The target was geranylgeranylglyceryl phosphate synthase from Methanoregula boonei.

Target sequence: MKWKDWVHVTKLDPDKQLGPGDIDAIAASGTDALMLSGTLNVTKENLLALQKMIAQYDLPLVMEPAGPEAVLMEGIEYVFVPSVLNTTDVQWIVGKHRSWVQQQDGKIPWDMVVPEAYIVLNPASSVGRVTKAVCDLKPAEVAAYTEVADRYFHFPIVYIEYSGTYGAPAVVKAAAEAIDHAILYYGGGINSAEKAAEMGKYADTIVVGNAVYDQGASVLKATVDAVQ

Starting nanobody (VHH) sequence: DVQLQESGGGSVQAGGSLTLSCTASGLDVELTSMGWYRQAPGKERELIATIFPGGNTYYKDSVQGRFIITRDNTGDNTKSTVTLQMNRLKPEDTAVYYCNTWEELIGLQTWGQGTRVTVSS

Backbone model:
């Protein structure tokens, strides 16, 4: 699976705007994949335009989360679907997934679905509040969630999610040491080469999102170079 | 579960205006986008406008500048009303219009029952 080899993923947020040359600069940065979130802004027309702009870069497109229209579009390679493990609300572990399966009524292309075990650690984030995440966890507790995800549930990805905040390297290190098979993803607050290198020491894959919008494509390239 | 209540619609002559409204309840407003699709007879359903939780908007080229989507989140983060102001309507805008919500993380959608809009020459 291609996603197992990725070290750097750039997350695009449809709730934020990019300048005209930004997509080309992102594609040229050396990032391994584009992750498109908020799938309602991904249309057939927008996706075709994006594919044309990045055609020369052999740059995979993935969705997180996926909708039925997005999974039917050519050029989307994977659909990353999270389960939040550190929640008090079972709906975010499996309940909403059951509803999604019923709603899609046999149309889910399971070969494209990559499940993610989310460990959500920013209580101030929308995802932290909405999912009722238990964010005040010691490194050992995060490691235990990670071991459950990896060895008991066999998730292919464990994703340490700090949203727009830079997390604690000791937490990510503890998760990395607990993994046997899964790929460890880290997302949150990476806005410099130094931060990218620090988290890239422990995570297999770093996800950079907000820095693209806040600081532009030159910072993105610096984060790519730092994890090579 | 998300529940949708649509209102508005009807018949109007070309050049006229209509307003569609959709109230969603039972949602998490911070992680839910809302929008409008339409389906003309014999055609595929198409996305025409979206408003995201942060307030950014998307419009299909054919309605840009004529249609305005707005959103009002009420109460305790569990209700949202989206409004589509449709100006300078053309016969080509004749369709059934569907309110839609889209939940982030899992991608759950909820669809309205559909509201007919007829624009006569």
């Amino acid at each position: 699976m291609k996603w197992k080899d990725w070290v750097h993923v750039t997350k695009l947020d449809p709730d934020k705007q990019l300048g005209p040359g930004d997509i080309d600069a992102i594609a040229a940065s050396g990032t391994d994949a584009l992750m498109l979130s908020g799938t309602l802004n991904v249309t057939k027309e927008n996706l075709l335009a994006l594919q044309k702009m990045i055609a020369q870069y052999d740059l995979p497109l993935v969705m997180e989360p996926a909708g039925p229209e997005a999974v039917l579009m050519e050029g989307i390679e994977y659909v990353f679907v999270p389960s939040v493990l550190n929640t008090t609300d079972v709906q975010w572990i499996v309940g909403k997934h059951r509803s999604w399966v019923q709603q899609q009524d046999g149309k889910i292309p399971w070969d494209m679905v990559v499940p993610e075990a989310y460990i959500v650690l920013n209580p101030a984030s929308s995802v932290g509040r909405v999912t009722k995440a238990v964010c005040d966890l010691k490194p050992a507790e995060v490691a235990a969630y990670t071991e459950v995800a990896d060895r008991y549930f066999h998730f292919p990805i464990v994703y340490i999610e700090y949203s727009g905040t830079y997390g604690a390297p000791a937490v990510v290190k503890a998760a990395a040491e607990a993994i046997d098979h899964a790929i460890l993803y880290y997302g949150g607050g990476i806005n410099s080469a130094e931060k990218a290198a620090e988290m890239g020491k422990y995570a297999d894959t770093i996800v950079v999102g907000n820095a693209v919008y806040d600081q532009g494509a030159s910072v993105l390239k610096a984060t790519v170079d730092a994890v090579q | 579960d998300v529940q949708l209540q649509e209102s508005g619609g009807g018949s109007v002559q070309a050049g006229g205006s209509l307003t569609l409204s959709c109230t969603a309840s039972g949602l998490d407003v911070e992680l839910t986008s809302m929008g409008w699709y339409r389906q003309a007879p014999g055609k595929e359903r198409e996305l025409i406008a979206t408003i995201f939780p942060g307030g950014n908007t998307y419009y299909k080229d054919s309605v840009q500048g004529r249609f305005i989507i707005t959103r009002d989140n009420t109460g305790d983060n569990t209700k949202s009303t989206v409004t589509l102001q449709m100006n300078r309507l053309k016969p080509e805008d004749t369709a059934v219009y569907y309110c839609n919500t889209w939940e982030e993380l899992i991608g759950l959608q909820t669809w309205g029952q559909g509201t007919r809009v007829t624009v006569s020459s």

All structures and outcomes here were predicted computationally, and none was checked by experiment.

## Trial 1: Positions 28 and 102

With D28E+W102F (numbered sequentially, not by an antibody scheme), the binder was predicted to bind more tightly than the starting design. In CDR1, the longer Glu28 kept its contact with target Val130 and also reached Trp92. In CDR3, Phe102 lay against target Thr39, Leu40, Gly67 and Pro68, as tryptophan had, and added Gly38. The smaller ring may have fitted these loops better, though neither swap was tested alone. Despite the loss of a salt bridge from binder Glu103 to target Lys96, this design became the baseline.

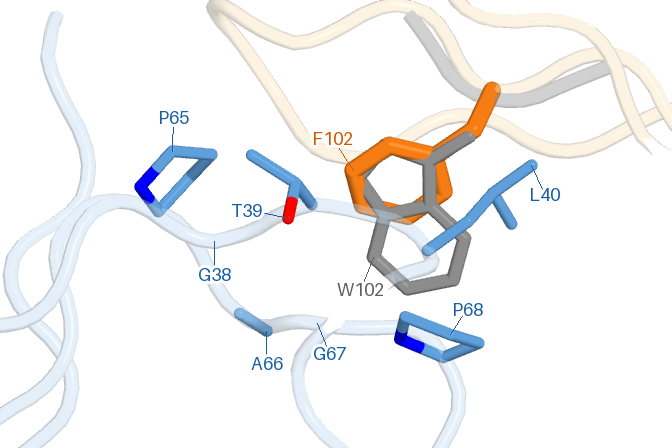
W102F beside target Gly38 to Leu40 and Pro65 to Pro68, with the old side chain gray, the new one orange and target residues blue. These views use one predicted model apiece and draw its polar contacts as dashes; the description keeps to bonds found in a majority of the models.

## Trial 2: Positions 58 and 109

Relative to the baseline, Y58W+Q109Y was predicted to favor complex formation. Trp58 in CDR2 rested on target Asn41, as tyrosine had. Tyr109 kept the contact with target Pro68 and the backbone hydrogen bond to Gln103, and now also packed against Gln103, plausibly because a ring offers a broader surface.

Elsewhere, binder Glu28 gained a salt bridge to target Lys96, and binder Ser33 and Glu104 gained hydrogen bonds to target Thr39. Both swaps were carried forward into the baseline.

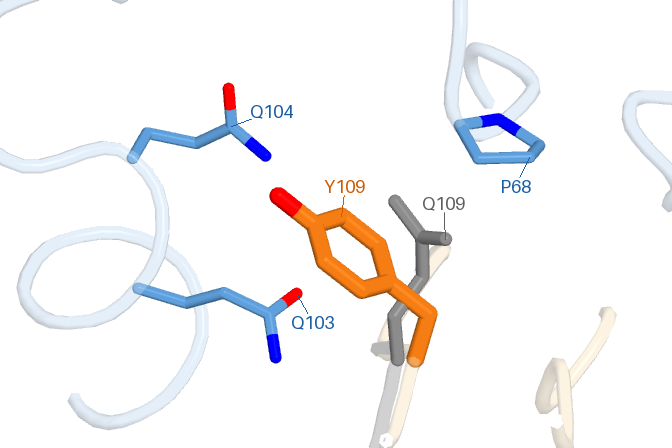
Q109Y beside target Pro68, Gln103 and Gln104.

## Trial 3: Positions 54 and 102

The thing to know about G54K+F102W was that it weakened the predicted interaction. Binder Gly54 had made no steady contact, and lysine only grazed target Asp15 despite their opposite charges. The restored Trp102 reached target Pro65 but left Gly67, and the salt bridge and hydrogen bonds gained in trial 2 disappeared. Neither swap was kept.

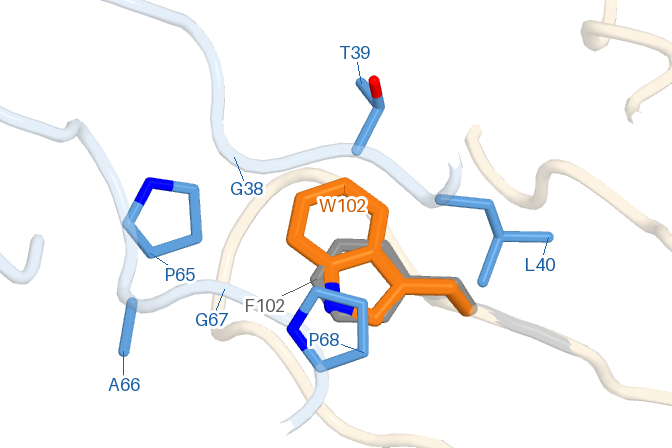
F102W among target Gly38 to Leu40 and Pro65 to Pro68.

## Trial 4: Positions 102 and 108

On this binder, F102I+L108G was expected to give far looser binding, and the baseline stood. The complex could not be modelled reliably, so only the old contacts offered clues. Glycine removed the side chain that had covered Lys96, Ser99 and Trp100 on a target helix, while isoleucine replaced a flat ring with a branched group. Either could have cost packing.

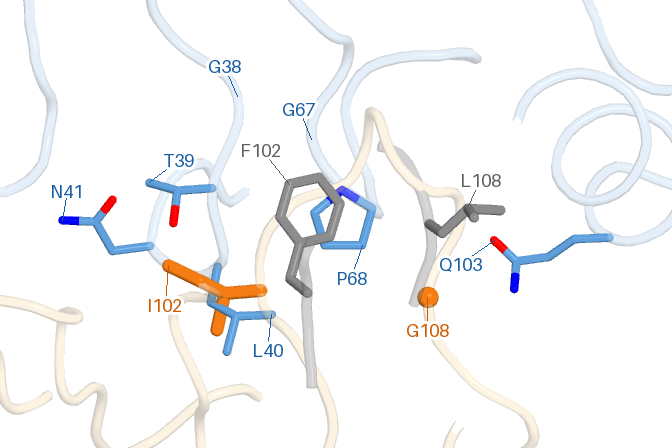
F102I+L108G laid onto the baseline pose, near target Thr39, Leu40, Pro68 and Gln103.

## Trial 5: Positions 102 and 109

Compared with the baseline, F102W+Y109S strongly disfavored the modelled complex and was dropped. Trp102 traded target Gly38 for Pro65 and Ala66. Ser109 preserved the backbone hydrogen bond to target Gln103, which needs no particular side chain, but lost tyrosine's packing on Pro68 and Gln103. That loss may explain why this pair fared worse than the one in trial 3, which also carried Trp102.

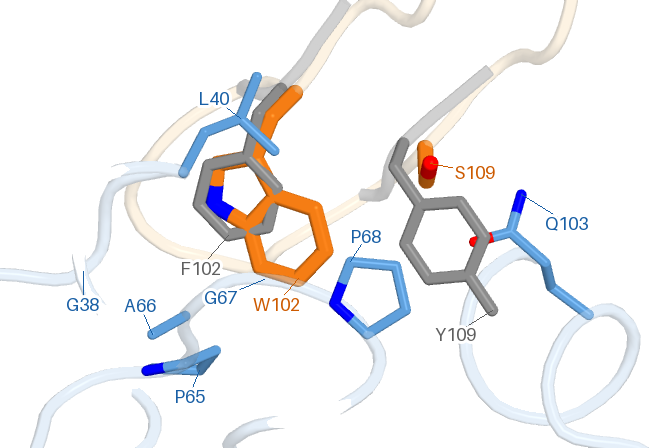
F102W+Y109S with target Gly38, Leu40, Pro65 to Pro68 and Gln103.

## Trial 6: Positions 33 and 109

The main effect of S33G+Y109E was a much weaker predicted interaction, so the baseline stayed. No dependable binding arrangement emerged. Glycine lacked the hydroxyl with which binder Ser33 could bond to target Thr39, and glutamate would have put a charge where a ring had covered the target's nonpolar Pro68.

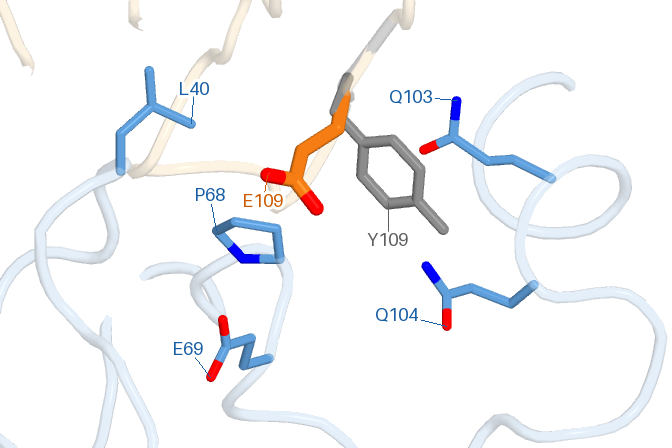
Y109E overlaid on the baseline pose, near target Pro68, Glu69 and Gln103.

## Trial 7: Positions 102 and 105

With F102Y+L105R, the binder was predicted to bind far more loosely, and the pair was discarded. Its placement was uncertain. Binder Leu105 had occupied a hydrophobic patch formed by target Pro82, Trp92 and Val127, probably a costly place to bury arginine's charge. The added hydroxyl at position 102 may also have lacked room or a partner.

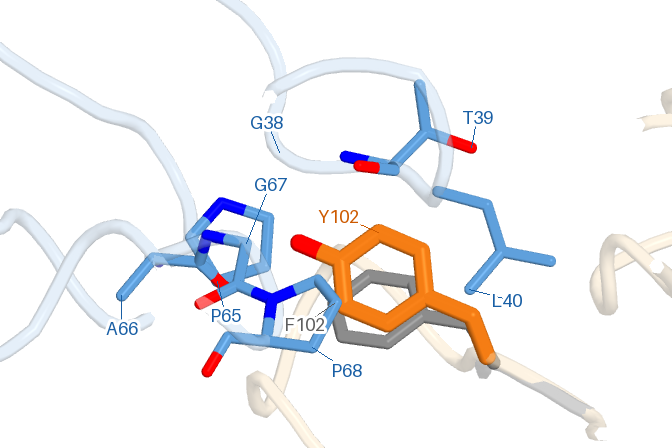
F102Y superimposed on the baseline pose, among target Gly38 to Leu40 and Pro65 to Pro68.

## Trial 8: Positions 105 and 109

Against the baseline, L105Y+Y109L was computed to disfavor complex formation sharply and was not kept. Tyr105 retained target Pro82 but lost Trp92 and Val127, suggesting that the larger, rigid ring could not settle where leucine had. Leu109 only brushed target Pro68 and Gln103, so hydrophobic character alone did not appear to reproduce tyrosine's fit.

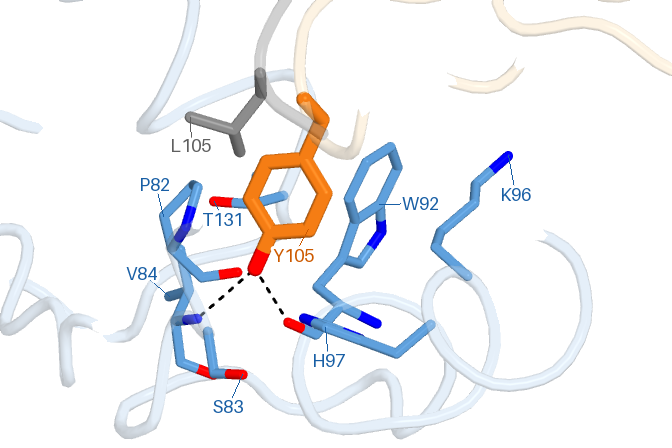
L105Y with target Pro82, Val84, Trp92, Lys96 and His97.

## Trial 9: Positions 102 and 108

The upshot of F102N+L108V was a greatly weakened interaction in the prediction, leaving the baseline in place. The new contacts could not be assigned. Asparagine offered a small polar group where phenylalanine had met target Leu40 and Pro68, and valine may have been too short to match leucine's reach toward target Trp100.

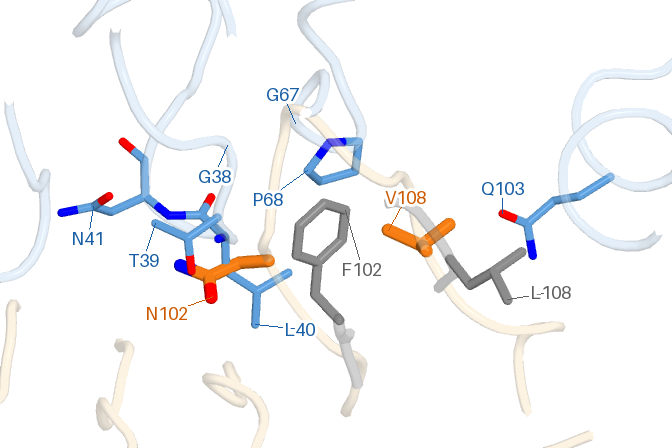
F102N+L108V placed on the baseline pose, near target Thr39, Leu40, Pro68 and Gln103.

## Trial 10: Positions 30 and 100

For E30L+N100F, predicted binding was far looser, and both swaps were dropped. Binder Glu30 had formed a hydrogen bond with target Ser126 and a salt bridge with Arg129. Leucine could make neither and leaned on target Val130 instead. Binder Phe100 packed against target Leu40, which asparagine had hardly reached, but the added nonpolar contact apparently did not repay the polar losses.

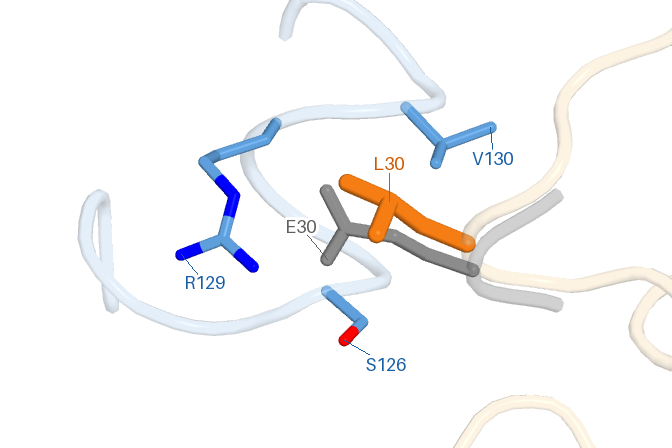
E30L beside target Ser126, Arg129 and Val130.

## Trial 11: Positions 34 and 102

Relative to the baseline, M34D+F102V was predicted to disfavor the complex and was set aside. Asp34 lost methionine's marginal contact with target Leu40. Val102 held only target Gly67, apparently too small to span both loops as phenylalanine had. The contacts did not explain why this setback was milder than those of trials 4 and 9.

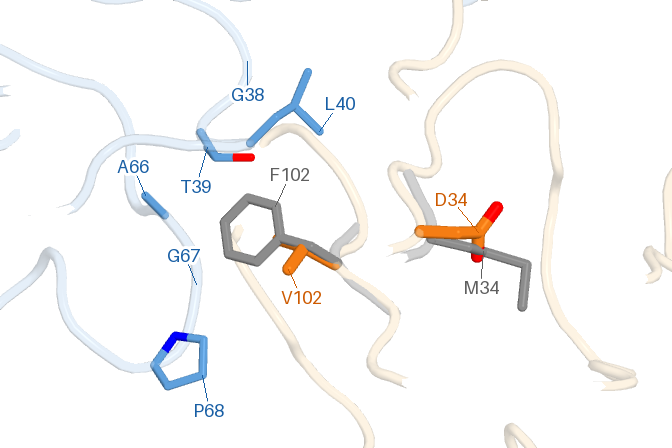
M34D+F102V with target Gly38 to Leu40 and Ala66 to Pro68.

## Trial 12: Positions 33 and 109

The point to note about S33A+Y109S was that it severely weakened the computed interaction, so it was not adopted. No trustworthy complex was obtained. Alanine removed the hydroxyl available to target Thr39, and serine presumably gave up the packing on target Pro68 and Gln103, as it had in trial 5.

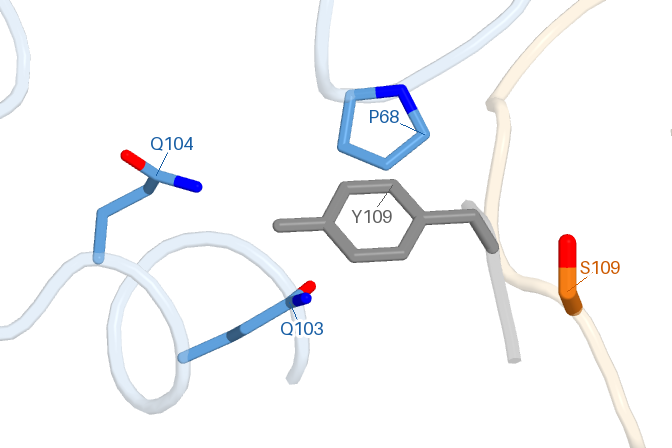
Y109S beside target Pro68, Gln103 and Gln104.

## Trial 13: Positions 102 and 105

With F102L+L105F, the binder was expected to hold the target much more loosely, and the baseline remained. The swaps merely exchanged two hydrophobic side chains, yet the binder could no longer be placed reliably. Shape therefore seemed to matter, with the ring perhaps suiting the target loops around Gly38 and Gly67, and leucine the patch by target Trp92.

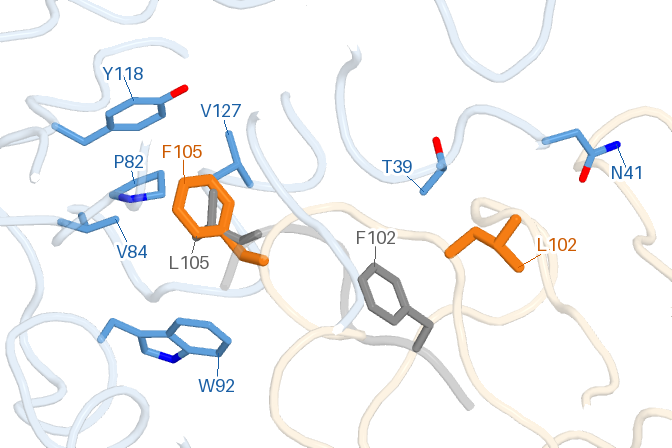
F102L+L105F with target Thr39, Pro82, Trp92 and Val127.

## Trial 14: Positions 30 and 33

Set against the baseline, E30Q+S33I heavily disfavored predicted complex formation and was discarded. The bound geometry was unresolved. Neutral glutamine could not keep the salt bridge to target Arg129, while isoleucine could not replace serine's hydrogen bond to target Thr39 and might have crowded neighboring Leu40.

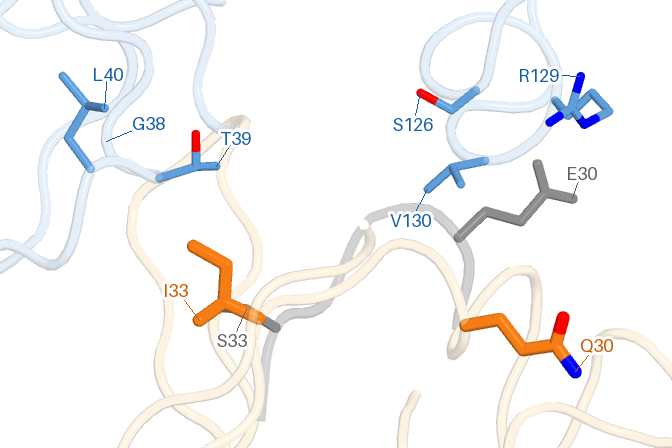
E30Q+S33I with target Thr39, Leu40, Ser126 and Arg129.

## Trial 15: Positions 56 and 106

The finding for N56H+I106E was a far weaker modelled interaction, and neither swap was retained. There was no reliable structure to inspect. Binder Ile106 had lain against target Trp92, Lys96 and His97, where burying a carboxylate may have cost more than the nearby lysine could return. Histidine may also have disturbed the hydrogen bond from binder Asn56 to the backbone of target Asp15.

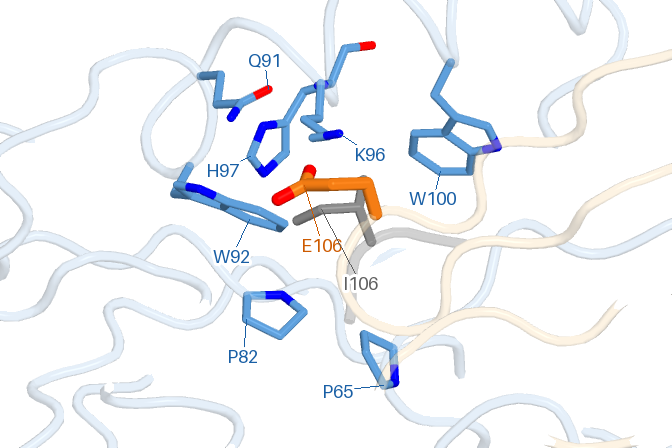
I106E among target Trp92, Lys96, His97 and Trp100.

## Trial 16: Positions 33 and 52

On this binder, S33N+F52Y gave much looser predicted binding and was dropped. Where the variant sat remained unclear. Binder Ser33 and Phe52 had both touched target Thr39, with the ring also meeting Asp15 and Asn41. Both swaps added polar bulk beside the same target loop, which may have had little room to spare.

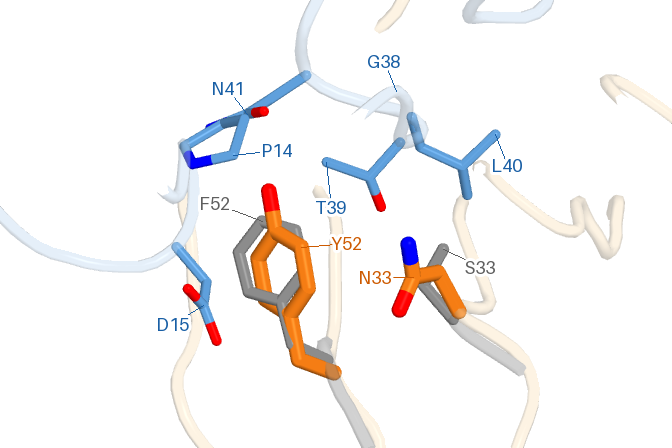
S33N+F52Y laid over the baseline pose, near target Asp15 and Gly38 to Asn41.

## Trial 17: Positions 105 and 109

Relative to the baseline, L105G+Y109D was expected to disfavor complex formation greatly and was not kept. No convincing arrangement was found. Glycine left no side chain to cover target Pro82, Trp92 and Val127, and a short, charged aspartate was unlikely to replace tyrosine's surface against target Pro68.

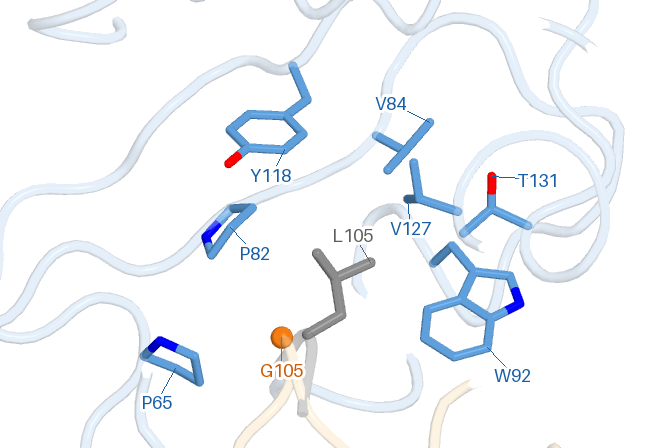
L105G mapped onto the baseline pose, near target Pro82, Trp92 and Val127.

## What the predictions favored

The best design was that of trial 2, carrying D28E+Y58W+W102F+Q109Y. It was predicted to bind far better than the starting design, with moderate confidence in the modelled interface.

Final sequence: DVQLQESGGGSVQAGGSLTLSCTASGLEVELTSMGWYRQAPGKERELIATIFPGGNTWYKDSVQGRFIITRDNTGDNTKSTVTLQMNRLKPEDTAVYYCNTFEELIGLYTWGQGTRVTVSS

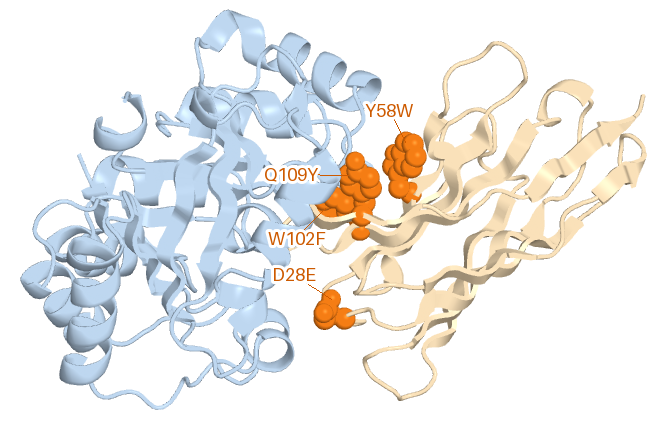
The whole final complex, with the target pale blue, the binder pale orange and the side chains changed from the start as orange spheres.

Because swaps came in pairs, preferences at single positions remained inferences. In the binder's CDR3, the predictions favored closely fitted packing: phenylalanine at 102 between the target's Thr39 and Pro68 loops, leucine at 105 on target Pro82, Trp92 and Val127, aliphatic side chains at 106 and 108 around target Lys96, and tyrosine at 109 against target Pro68 and Gln103.

Around that core, they favored glutamates at binder positions 28 and 30 to pair with target Lys96 and Arg129, a small hydroxyl side chain at 33 for target Thr39, and aromatic rings at 52 and 58 beside target Asn41. They argued against charging or trimming the CDR3 packing residues, enlarging positions 102 or 105, and replacing the binder's Glu30 or Ser33.